A binder for this site on the DUF2513 domain-containing protein of Pseudomonadaceae faced a problem of mixed chemistry. Acidic and basic side chains lay among exposed aromatic and aliphatic ones, mostly on loops, so that covering the nonpolar surface also meant approaching charged groups that are costly to take out of water.

The target sequence was: MSETNIDQFNEVTGEVFAHLYENFPIPVLLRPAMFGIMEHFEGEYDSWNGVTTGATPISKDEVIFGHTVQWLIDSGYLTSGKLPDGYRPEVRTFFDRSRLTAKGLEVLNAVPENLTQRDPIGQRLAQATKSGGKEILRSITTEALALGVQIAARTAGFPS

The starting design, a 94-residue minibinder, was: GKFYTKEEVRELLRELVEGPDDEEERKKRLKELLIYMDEDDLKEFVRMLDEKDDPYSDFLIELLFKYAGRYQDYYPDLFREVERRFRERIRRRQ

Predicted structure:
């Protein structure tokens, strides 16, 4: 259980990055259930009675998932398919045809030099998701996003 | 995070269409696969069911609509066409 929104953001980001890295360059679906997050149910429409029944409210975990993925898109780490015309959910939680951008791939292929680590960030994230080490997952994610900031600064013409 | 490759999803769909004996196992497998299927996987699944064209495949189409959930919101044209074809094939058998 994550304690803060930023902790949940980092966990979701790390898992999403790992999944996209392992499938790159094949576009894949991102949805909450793939990451152990319970999805709300919009209900079944009963055309006979003109009512919808069985709906459940969207949870905070699912809301954070949707906003996290959208932020990663807006920040240039991945792209996803468009929502169907006329579909305007309060929070988007299905992201089909998702794939890393050039920036996202550059970050995840980076091999930060240190005395003990030789694997690309993306591979380290994939390993962390399989081990269940949430603090490790958050730490590697923070490293990835910090590198993304450096790449953005370079593109904007700041001294590198 | 557990995930399936595109090839694994397709293999599991074929196994589902060929039919486990246990009805509850069929439901369980379809619900799991629906988490991982993209639009192309859904189209291939429907193609397999159209080819099989028997009461078992009818049952799987009914389950697909029952468990589609948010897929119907996201792929409305696909589900509309599947429903149209399903109604037509049921009518032909009567």
């Amino acid at each position: 259980m994550s304690e803060t929104n930023i902790d949940q953001f980092n966990e979701v980001t790390g898992e999403v990055f790992a999944h996209l890295y392992e499938n790159f360059p094949i576009p894949v679906l991102l949805r909450p259930a793939m990451f152990g997050i319970m999805e709300h149910f919009e209900g079944e429409y009963d055309s006979w009675n003109g009512v919808t029944t069985g709906a459940t409210p969207i949870s905070k975990d699912e809301v954070i998932f949707g906003h996290t993925v959208q932020w990663l898109i807006d920040s240039g780490y991945l792209t996803s398919g468009k929502l169907p015309d006329g579909y305007r959910p309060e929070v988007r939680t299905f992201f089909d045809r998702s794939r890393l951008t050039a920036k996202g791939l550059e970050v995840l292929n980076a091999v930060p030099e240190n005395l003990t680590q030789r694997d690309p960030i993306g591979q380290r994230l994939a390993q962390a998701t399989k081990s269940g080490g949430k603090e490790i997952l958050r730490s590697i994610t923070t490293e990835a996003l910090a590198l993304g900031v450096q790449i953005a600064a370079r593109t904007a013409g700041f001294p590198s | 995070g557990k995930f399936y490759t595109k090839e694994e999803v397709r293999e599991l769909l074929r196994e589902l269409v060929e039919g486990p004996d246990d009805e509850e196992e069929r439901k369980k497998r379809l619900k799991e696969l629906l988490i991982y299927m993209d639009e192309d996987d859904l189209k291939e699944f429907v193609r397999m069911l159209d080819e099989k064209d028997d009461p078992y495949s009818d049952f799987l189409i009914e389950l697909l609509f029952k468990y589609a959930g948010r897929y119907q919101d996201y792929y409305p044209d696909l589900f509309r066409e599947v429903e149209r074809r399903f109604r037509e094939r049921i009518r032909r058998r009567q």

All structures and effects on binding described here were predicted by computation, and none was measured experimentally. In the starting model, the binder's second helix lay against target Arg31, Ala33 and Met34, and its fourth against target Glu42, Leu83, Pro84, Tyr87 and Phe94. Each mutant was made from, and compared with, the best design up to that point, called the parent. Residues belong to the binder unless identified as the target's.

The first mutant carried phenylalanine in place of Gly1, tyrosine in place of Phe3 and aspartate in place of Tyr75, all in loops. Phe3 had rested on target His19, while Gly1 and Tyr75 had grazed target Thr129 and Asp96, respectively. Predicted affinity was far lower. No reliable binding arrangement emerged; repulsion between Asp75 and target Asp96 was conceivable, but no single substitution could be blamed.

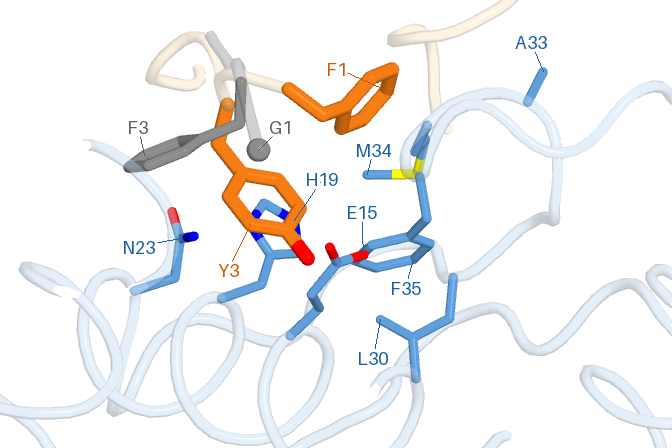
Tyrosine in place of Phe3 and phenylalanine in place of Gly1, overlaid on the parent's pose, with old side chains gray, new ones orange and target residues, including His19, Met34 and Phe35, blue. Dashes in these pictures mark polar contacts in a single prediction; only those that persist from model to model count as bonds in the text.

Lysine in place of Asp73 altered a fourth-helix residue that had lain against target Tyr87 and close to the like charge of target Glu42. This mutant was predicted to bind far more tightly and became the parent. Lys73 kept the aromatic contact and formed a salt bridge with target Glu42, so turning repulsion into attraction probably explained the gain. Elsewhere, Phe3 reached target Met34 and Lys66 reached target Glu44, although Arg70 lost a hydrogen bond to target Tyr87 and approached the positive charge of target Arg31.

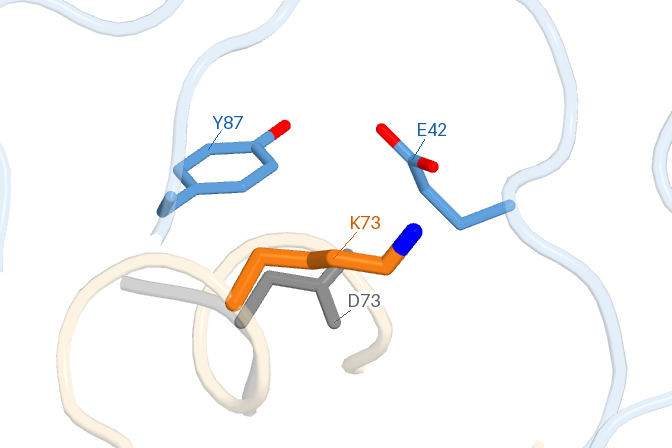
Lysine in place of Asp73, beside target Glu42 and Tyr87.

Arginine in place of Phe65 was combined with glycine in place of Tyr75 and leucine in place of Ile90. Phe65, in the fourth helix, had touched target Tyr45 and Ser47; Tyr75 had contacted target Phe94 and hydrogen-bonded to target Asp96; Ile90, in the fifth helix, had no consistent partner. The combination was greatly inferior by the score. The binder could not be placed with confidence, perhaps because two aromatic contacts had been removed together.

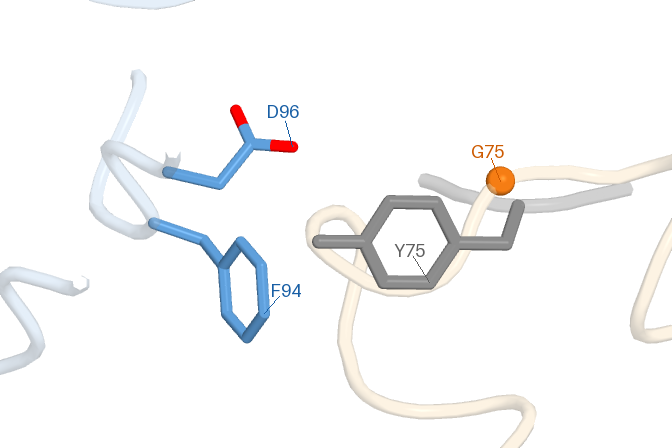
Glycine in place of Tyr75, overlaid on the parent's pose near target Phe94 and Asp96.

Phenylalanine in place of Tyr74 removed the hydroxyl from a fourth-helix ring seated against target Leu83, Tyr87 and Phe94. It was predicted to weaken binding greatly. The new ring added target Pro84 and Asp96 to its contacts, but Tyr75 parted from target Phe94, and Pro76 from target Pro84. The cost may therefore have fallen on the neighbouring residues.

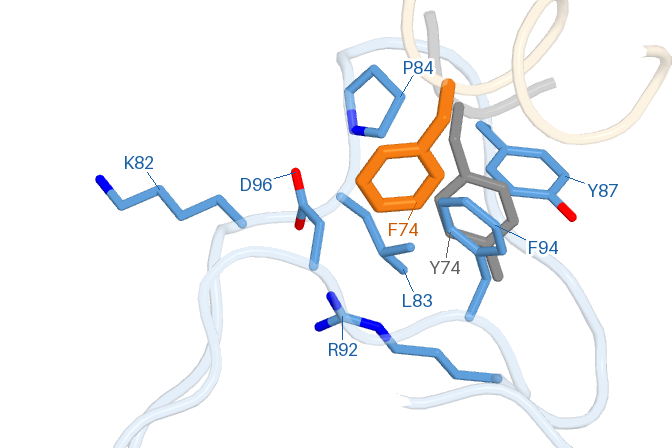
Phenylalanine in place of Tyr74, among target Leu83, Pro84, Tyr87 and Phe94.

The next mutant had histidine in place of Tyr67, phenylalanine in place of Tyr75 and tyrosine in place of Phe86. Tyr67, in the fourth helix, had brushed target Phe41, and Phe86, in the fifth, target Ser47; Tyr75 had hydrogen-bonded to target Asp96. Predicted affinity was essentially unchanged, and the parent was kept. Phe75 still lay against target Phe94 and Asp96 without the hydrogen bond, Tyr86 grazed target Ser47 and Trp48, and His67 found no lasting partner. The lost bond seemed dispensable, unless a new backbone bond between Phe65 and target Tyr45 compensated.

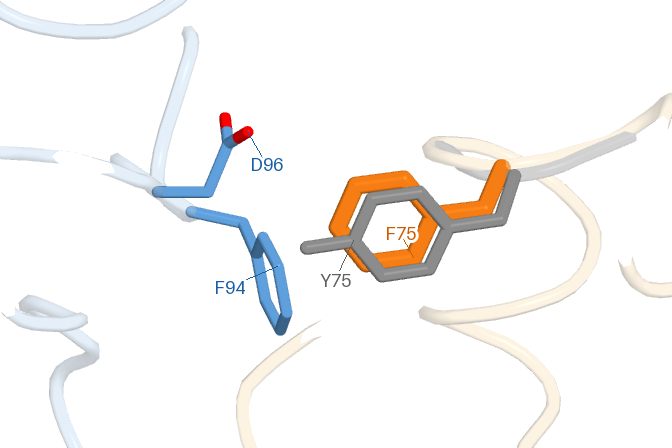
Phenylalanine in place of Tyr75, with target Phe94 and Asp96.

Isoleucine in place of Phe3 came with arginine in place of Lys66 and asparagine in place of Glu83. Phe3 had covered target His19, Met34 and Phe35, Lys66 had touched target Glu44, and Glu83, in the fifth helix, had hydrogen-bonded to target Tyr45. The mutant was predicted to bind more weakly. Arg66 gained a salt bridge with target Glu44, but Ile3 reached only target His19, and Asn83 bonded instead to the backbone of target Ser47. Lost packing plausibly outweighed the new charge pair.

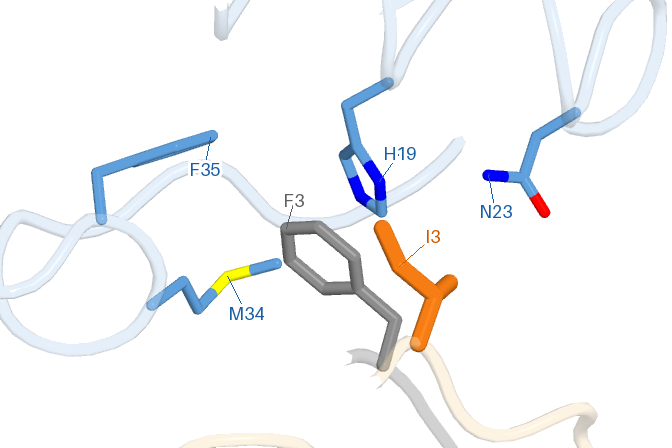
Isoleucine in place of Phe3, with target His19, Met34 and Phe35.

Three fourth-helix substitutions followed: serine in place of Tyr71, arginine in place of Gln72 and phenylalanine in place of Tyr74. Tyr71 had hydrogen-bonded to target Arg31 and touched target Phe94, Gln72 had met target Tyr45, and Tyr74 had contacted target Leu83, Tyr87 and Phe94. Together they were predicted to be helpful, and all three were carried forward. Ser71 only skimmed the former partners of Tyr71, Arg72 stayed on target Tyr45, and Phe74 extended its contacts to target Pro84, Arg92 and Asp96. Since Phe74 alone had been strongly disfavoured, its value apparently depended on context; the smaller residue at position 71 may have let the surrounding side chains settle.

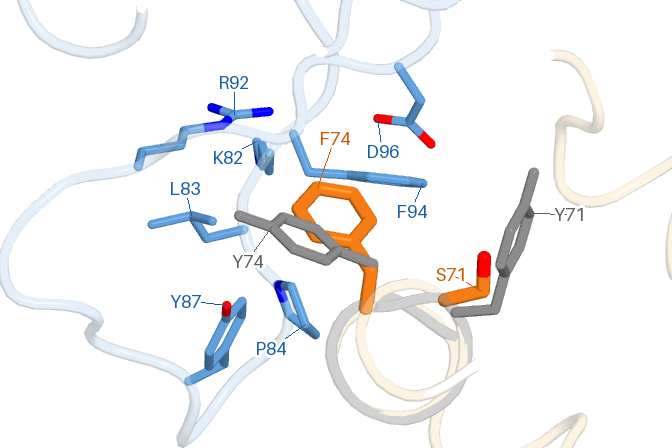
Phenylalanine in place of Tyr74 and serine in place of Tyr71, with target Leu83, Tyr87, Arg92 and Phe94.

Glutamine in place of Arg70 changed a fourth-helix residue that had formed salt bridges with target Glu39, Glu42 and Glu62, hydrogen-bonded to target His40 and Thr93, and leaned on target Phe94. Predicted affinity was lower. Gln70 hydrogen-bonded to target Glu42 and Tyr87, but the binder shifted, and Lys73 lost its salt bridge while Arg72 gained one with target Glu44. A neutral amide was probably a poor replacement for a cation among clustered carboxylates.

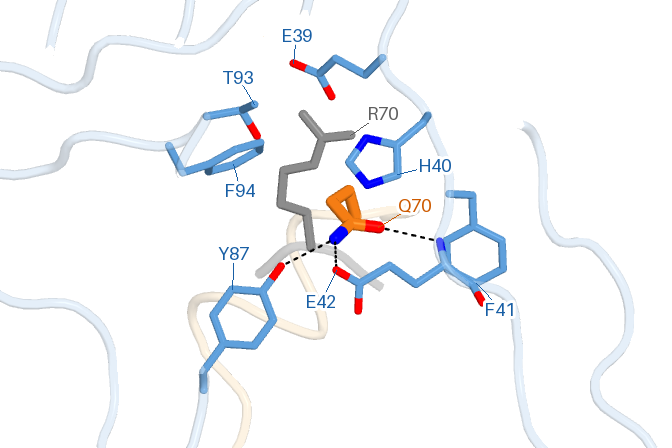
Glutamine in place of Arg70, with target Glu39, His40, Glu42 and Tyr87.

In the fifth helix, tyrosine in place of Phe86 was paired with lysine in place of Arg87. Phe86 had lacked a persistent contact in this parent, and Arg87 had hydrogen-bonded to the backbone of target Ser47. The mutant was superior by the score and became the parent. Lys87 preserved that bond and lay against target Ser47, and both new side chains met target Trp48. Covering this indole was the likely benefit, although the two contributions could not be separated.

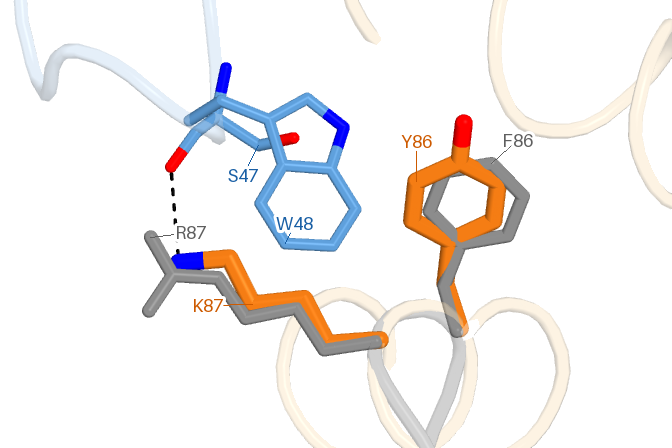
Lysine in place of Arg87 and tyrosine in place of Phe86, beside target Ser47 and Trp48.

Another mutant put leucine in place of both Arg70, which had engaged the target's glutamate cluster, and Arg91, a fifth-helix residue without a regular partner. The pair was predicted to be very harmful. Leu70 touched target Glu42 and Phe94 without any polar bonds, Leu91 grazed target Trp48, and Tyr86 lost its hold on that ring. Leaving the carboxylates without their countercharge was probably the main penalty.

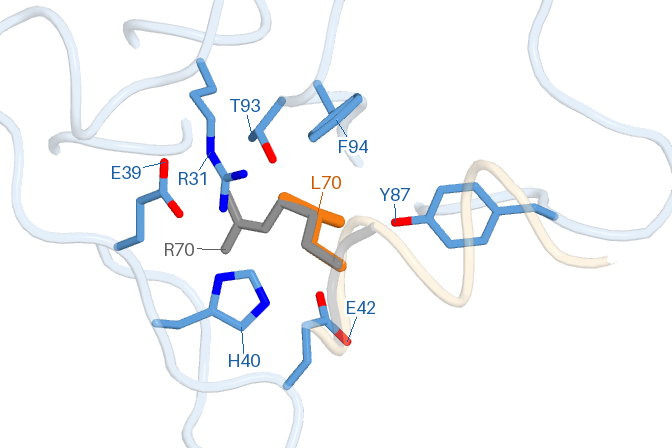
Leucine in place of Arg70, with target Glu39, His40, Glu42 and Phe94.

Isoleucine in place of Phe3, serine in place of Ala68 and lysine in place of Arg70 were then combined. Phe3 had lain on target His19, Met34 and Phe35 and Arg70 among the target glutamates, whereas Ala68, in the fourth helix, had made no stable contact. Much weaker binding was predicted. Lys70 bridged target Glu42 and Glu62 but no longer target Glu39, Ile3 lost target Met34, and Ser68 remained unengaged. Phe65 also lost a backbone bond to target Tyr45, while the binder's own Glu62 gained a hydrogen bond to target Trp48. Lysine perhaps could not serve as many partners as arginine's broad guanidinium group.

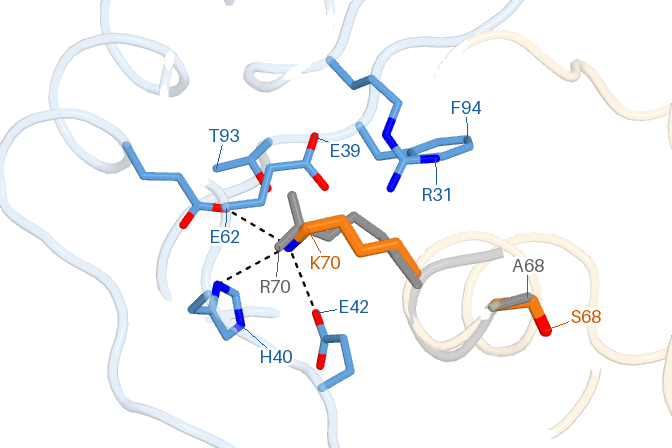
Lysine in place of Arg70 and serine in place of Ala68, with target Glu39, Glu42 and Glu62.

Isoleucine in place of Phe3 and lysine in place of Arg70 recurred, at the same contacts, with lysine in place of Phe59, a fourth-helix residue that had not consistently touched the target. This mutant was far inferior by the score. Lys59 found no partner, and the contact with target Met34 and the salt bridge with target Glu39 were again missing. The repetition implicated the shared substitutions without distinguishing between them.

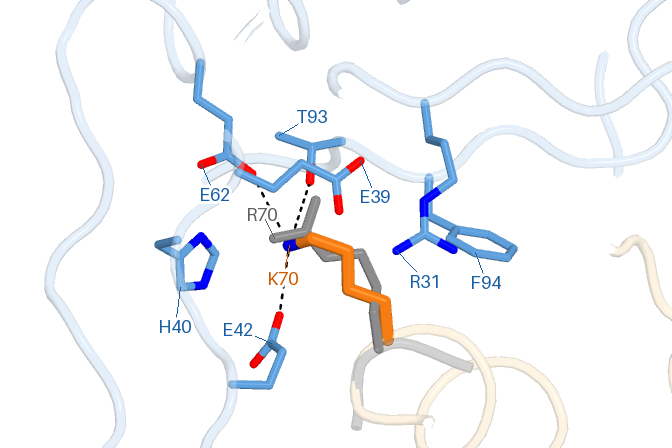
Lysine in place of Arg70, with target Glu39, Glu42, Glu62 and Thr93.

Tyrosine in place of Phe65 accompanied tryptophan in place of Phe74. Phe65 had touched target Tyr45 and Ser47, with a backbone bond to the former, and Phe74 had sat among target Leu83, Pro84, Tyr87, Arg92, Phe94 and Asp96. Predicted affinity was much lower. Tyr65 retained only its packing against target Tyr45, Trp74 exchanged target Asp96 for target Lys82, and Tyr86 left target Trp48. One or both larger rings may have disturbed the seating of the helices.

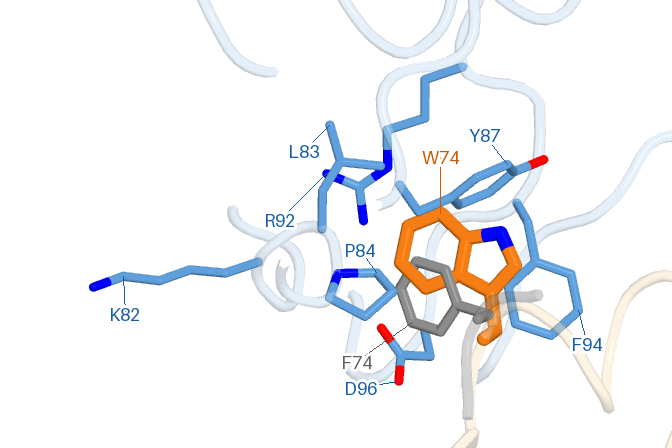
Tryptophan in place of Phe74, among target Lys82, Leu83, Tyr87 and Phe94.

Leucine in place of Phe65 and asparagine in place of Glu83 changed two residues that had each contacted target Tyr45 and Ser47. The pair was predicted to be harmless but offered no advantage, so the parent stood. Leu65 kept only target Ser47 and Asn83 made glancing contacts, while Lys66 took over the backbone bond to target Tyr45 and Tyr67 settled on target Phe41. These adjustments may have offset the losses.

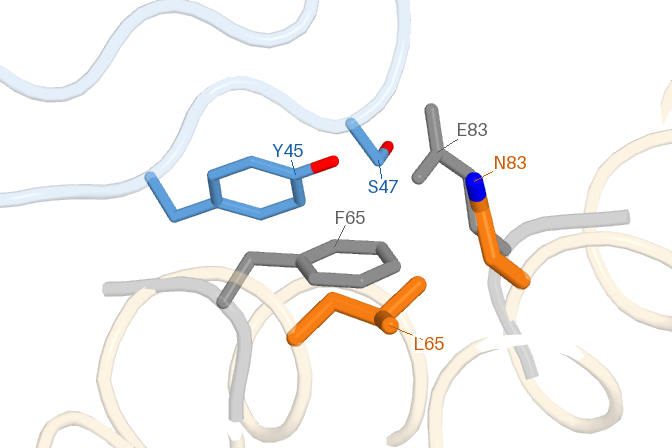
Leucine in place of Phe65 and asparagine in place of Glu83, beside target Tyr45 and Ser47.

The second helix received valine in place of Ile35 and leucine in place of Tyr36. Both original residues had rested on target Met34, and Ile35 also on target Ala33. The substitutions were predicted to weaken binding. Val35 touched target Arg31 and Ala33, Leu36 had no regular contact, and Glu83 separated from target Tyr45. The smaller side chains were presumably unable to cover the target methionine.

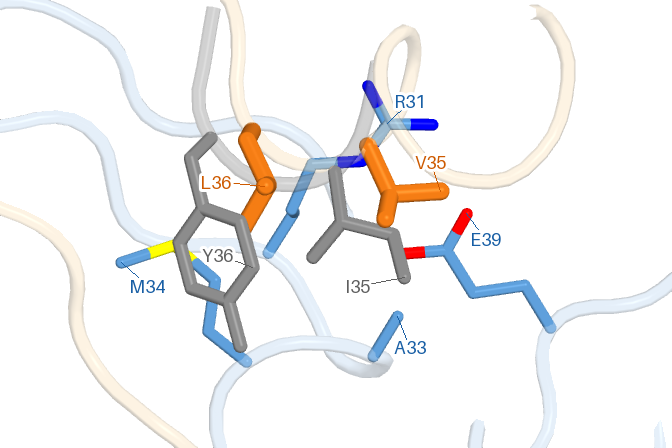
Valine in place of Ile35 and leucine in place of Tyr36, with target Arg31, Ala33 and Met34.

Tryptophan in place of Phe65 enlarged the ring that had lain against target Tyr45 and Ser47. By the score, the mutant was inferior. Trp65 kept both partners and the backbone bond passed to Lys66, but Lys73 lost its packing against target Glu42, and Glu83 against target Tyr45. Because similar rearrangements had been tolerated in the leucine mutant, the bulk of the indole was the more plausible cause.

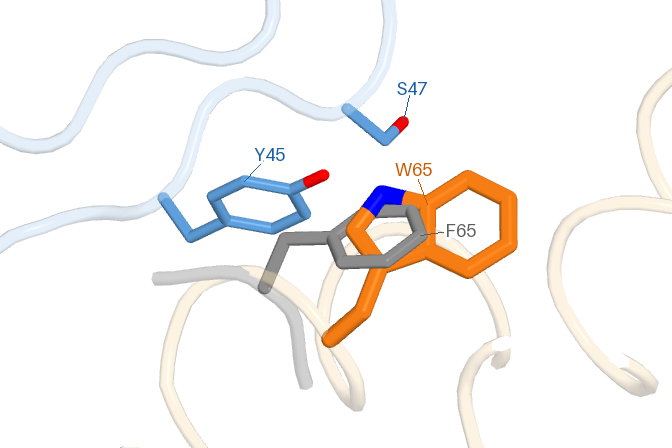
Tryptophan in place of Phe65, beside target Tyr45 and Ser47.

Methionine in place of Leu34 was tested with tyrosine in place of Phe74 and arginine in place of Tyr75. The backbone of Leu34, in the second helix, had hydrogen-bonded to target Arg31, and both rings had contacted target Phe94 and Asp96. The mutant was predicted to bind far more weakly. No dependable model of the complex resulted, so disruption of the aromatic pair remained a conjecture.

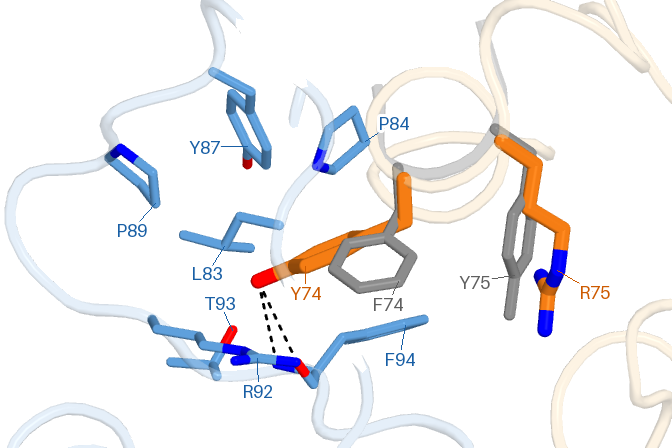
Tyrosine in place of Phe74 and arginine in place of Tyr75, overlaid on the parent's pose near target Leu83, Tyr87, Arg92 and Phe94.

Leucine in place of Tyr67 replaced a fourth-helix ring that had only brushed target Phe41. The substitution was predicted to be harmful, and the parent was retained. Leu67 made no persistent contact, and so small a change at the interface did not explain the result.

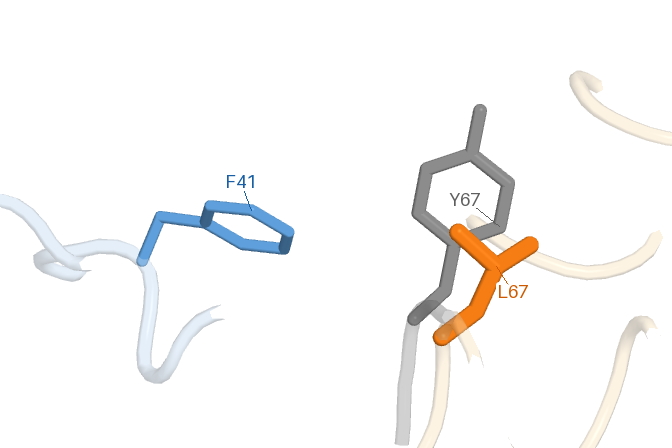
Leucine in place of Tyr67, near target Phe41.

The best design overall thus carried Ser71, Arg72, Lys73, Phe74, Tyr86 and Lys87. It was far superior to the starting design by the score, and its interface was modelled with confidence.

Its sequence was: GKFYTKEEVRELLRELVEGPDDEEERKKRLKELLIYMDEDDLKEFVRMLDEKDDPYSDFLIELLFKYAGRSRKFYPDLFREVERRYKERIRRRQ

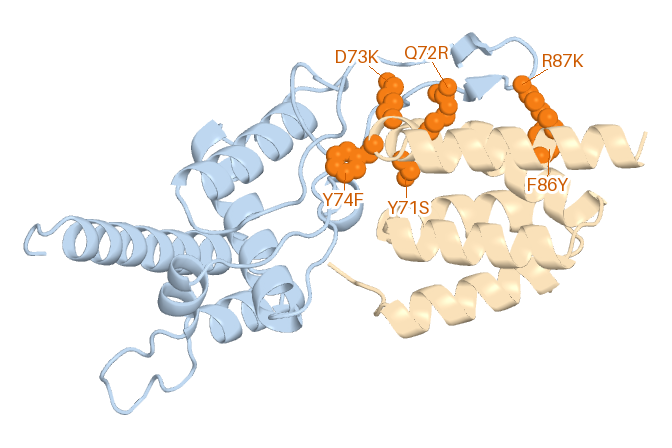
The whole final complex, with the target pale blue, the binder pale orange and side chains differing from the start as orange spheres.

Taken together, the predictions favoured positive charge facing the target's acidic cluster: arginine at position 70, reaching target Glu39, Glu42 and Glu62, and lysine at 73, paired with target Glu42. Beside these, they favoured aromatic rings at 74 and 75 against target Phe94 and its neighbours, with phenylalanine at 74 preferred only in the company of Ser71 and Arg72. Nonpolar coverage completed the preferred interface, with Phe3, Ile35 and Tyr36 around target Met34, Tyr86 and Lys87 together on target Trp48, and a moderately sized hydrophobic residue at 65 beside target Tyr45 and Ser47.

The predictions disfavoured aspartate at 73, glutamine at 70, tryptophan at 65 and leucine at 67, each compared singly. Less certainly, because the substitutions came in groups, they argued against lysine or leucine at 70, tryptophan at 74, smaller residues at 35 and 36, and loss of the ring at 3 or 75.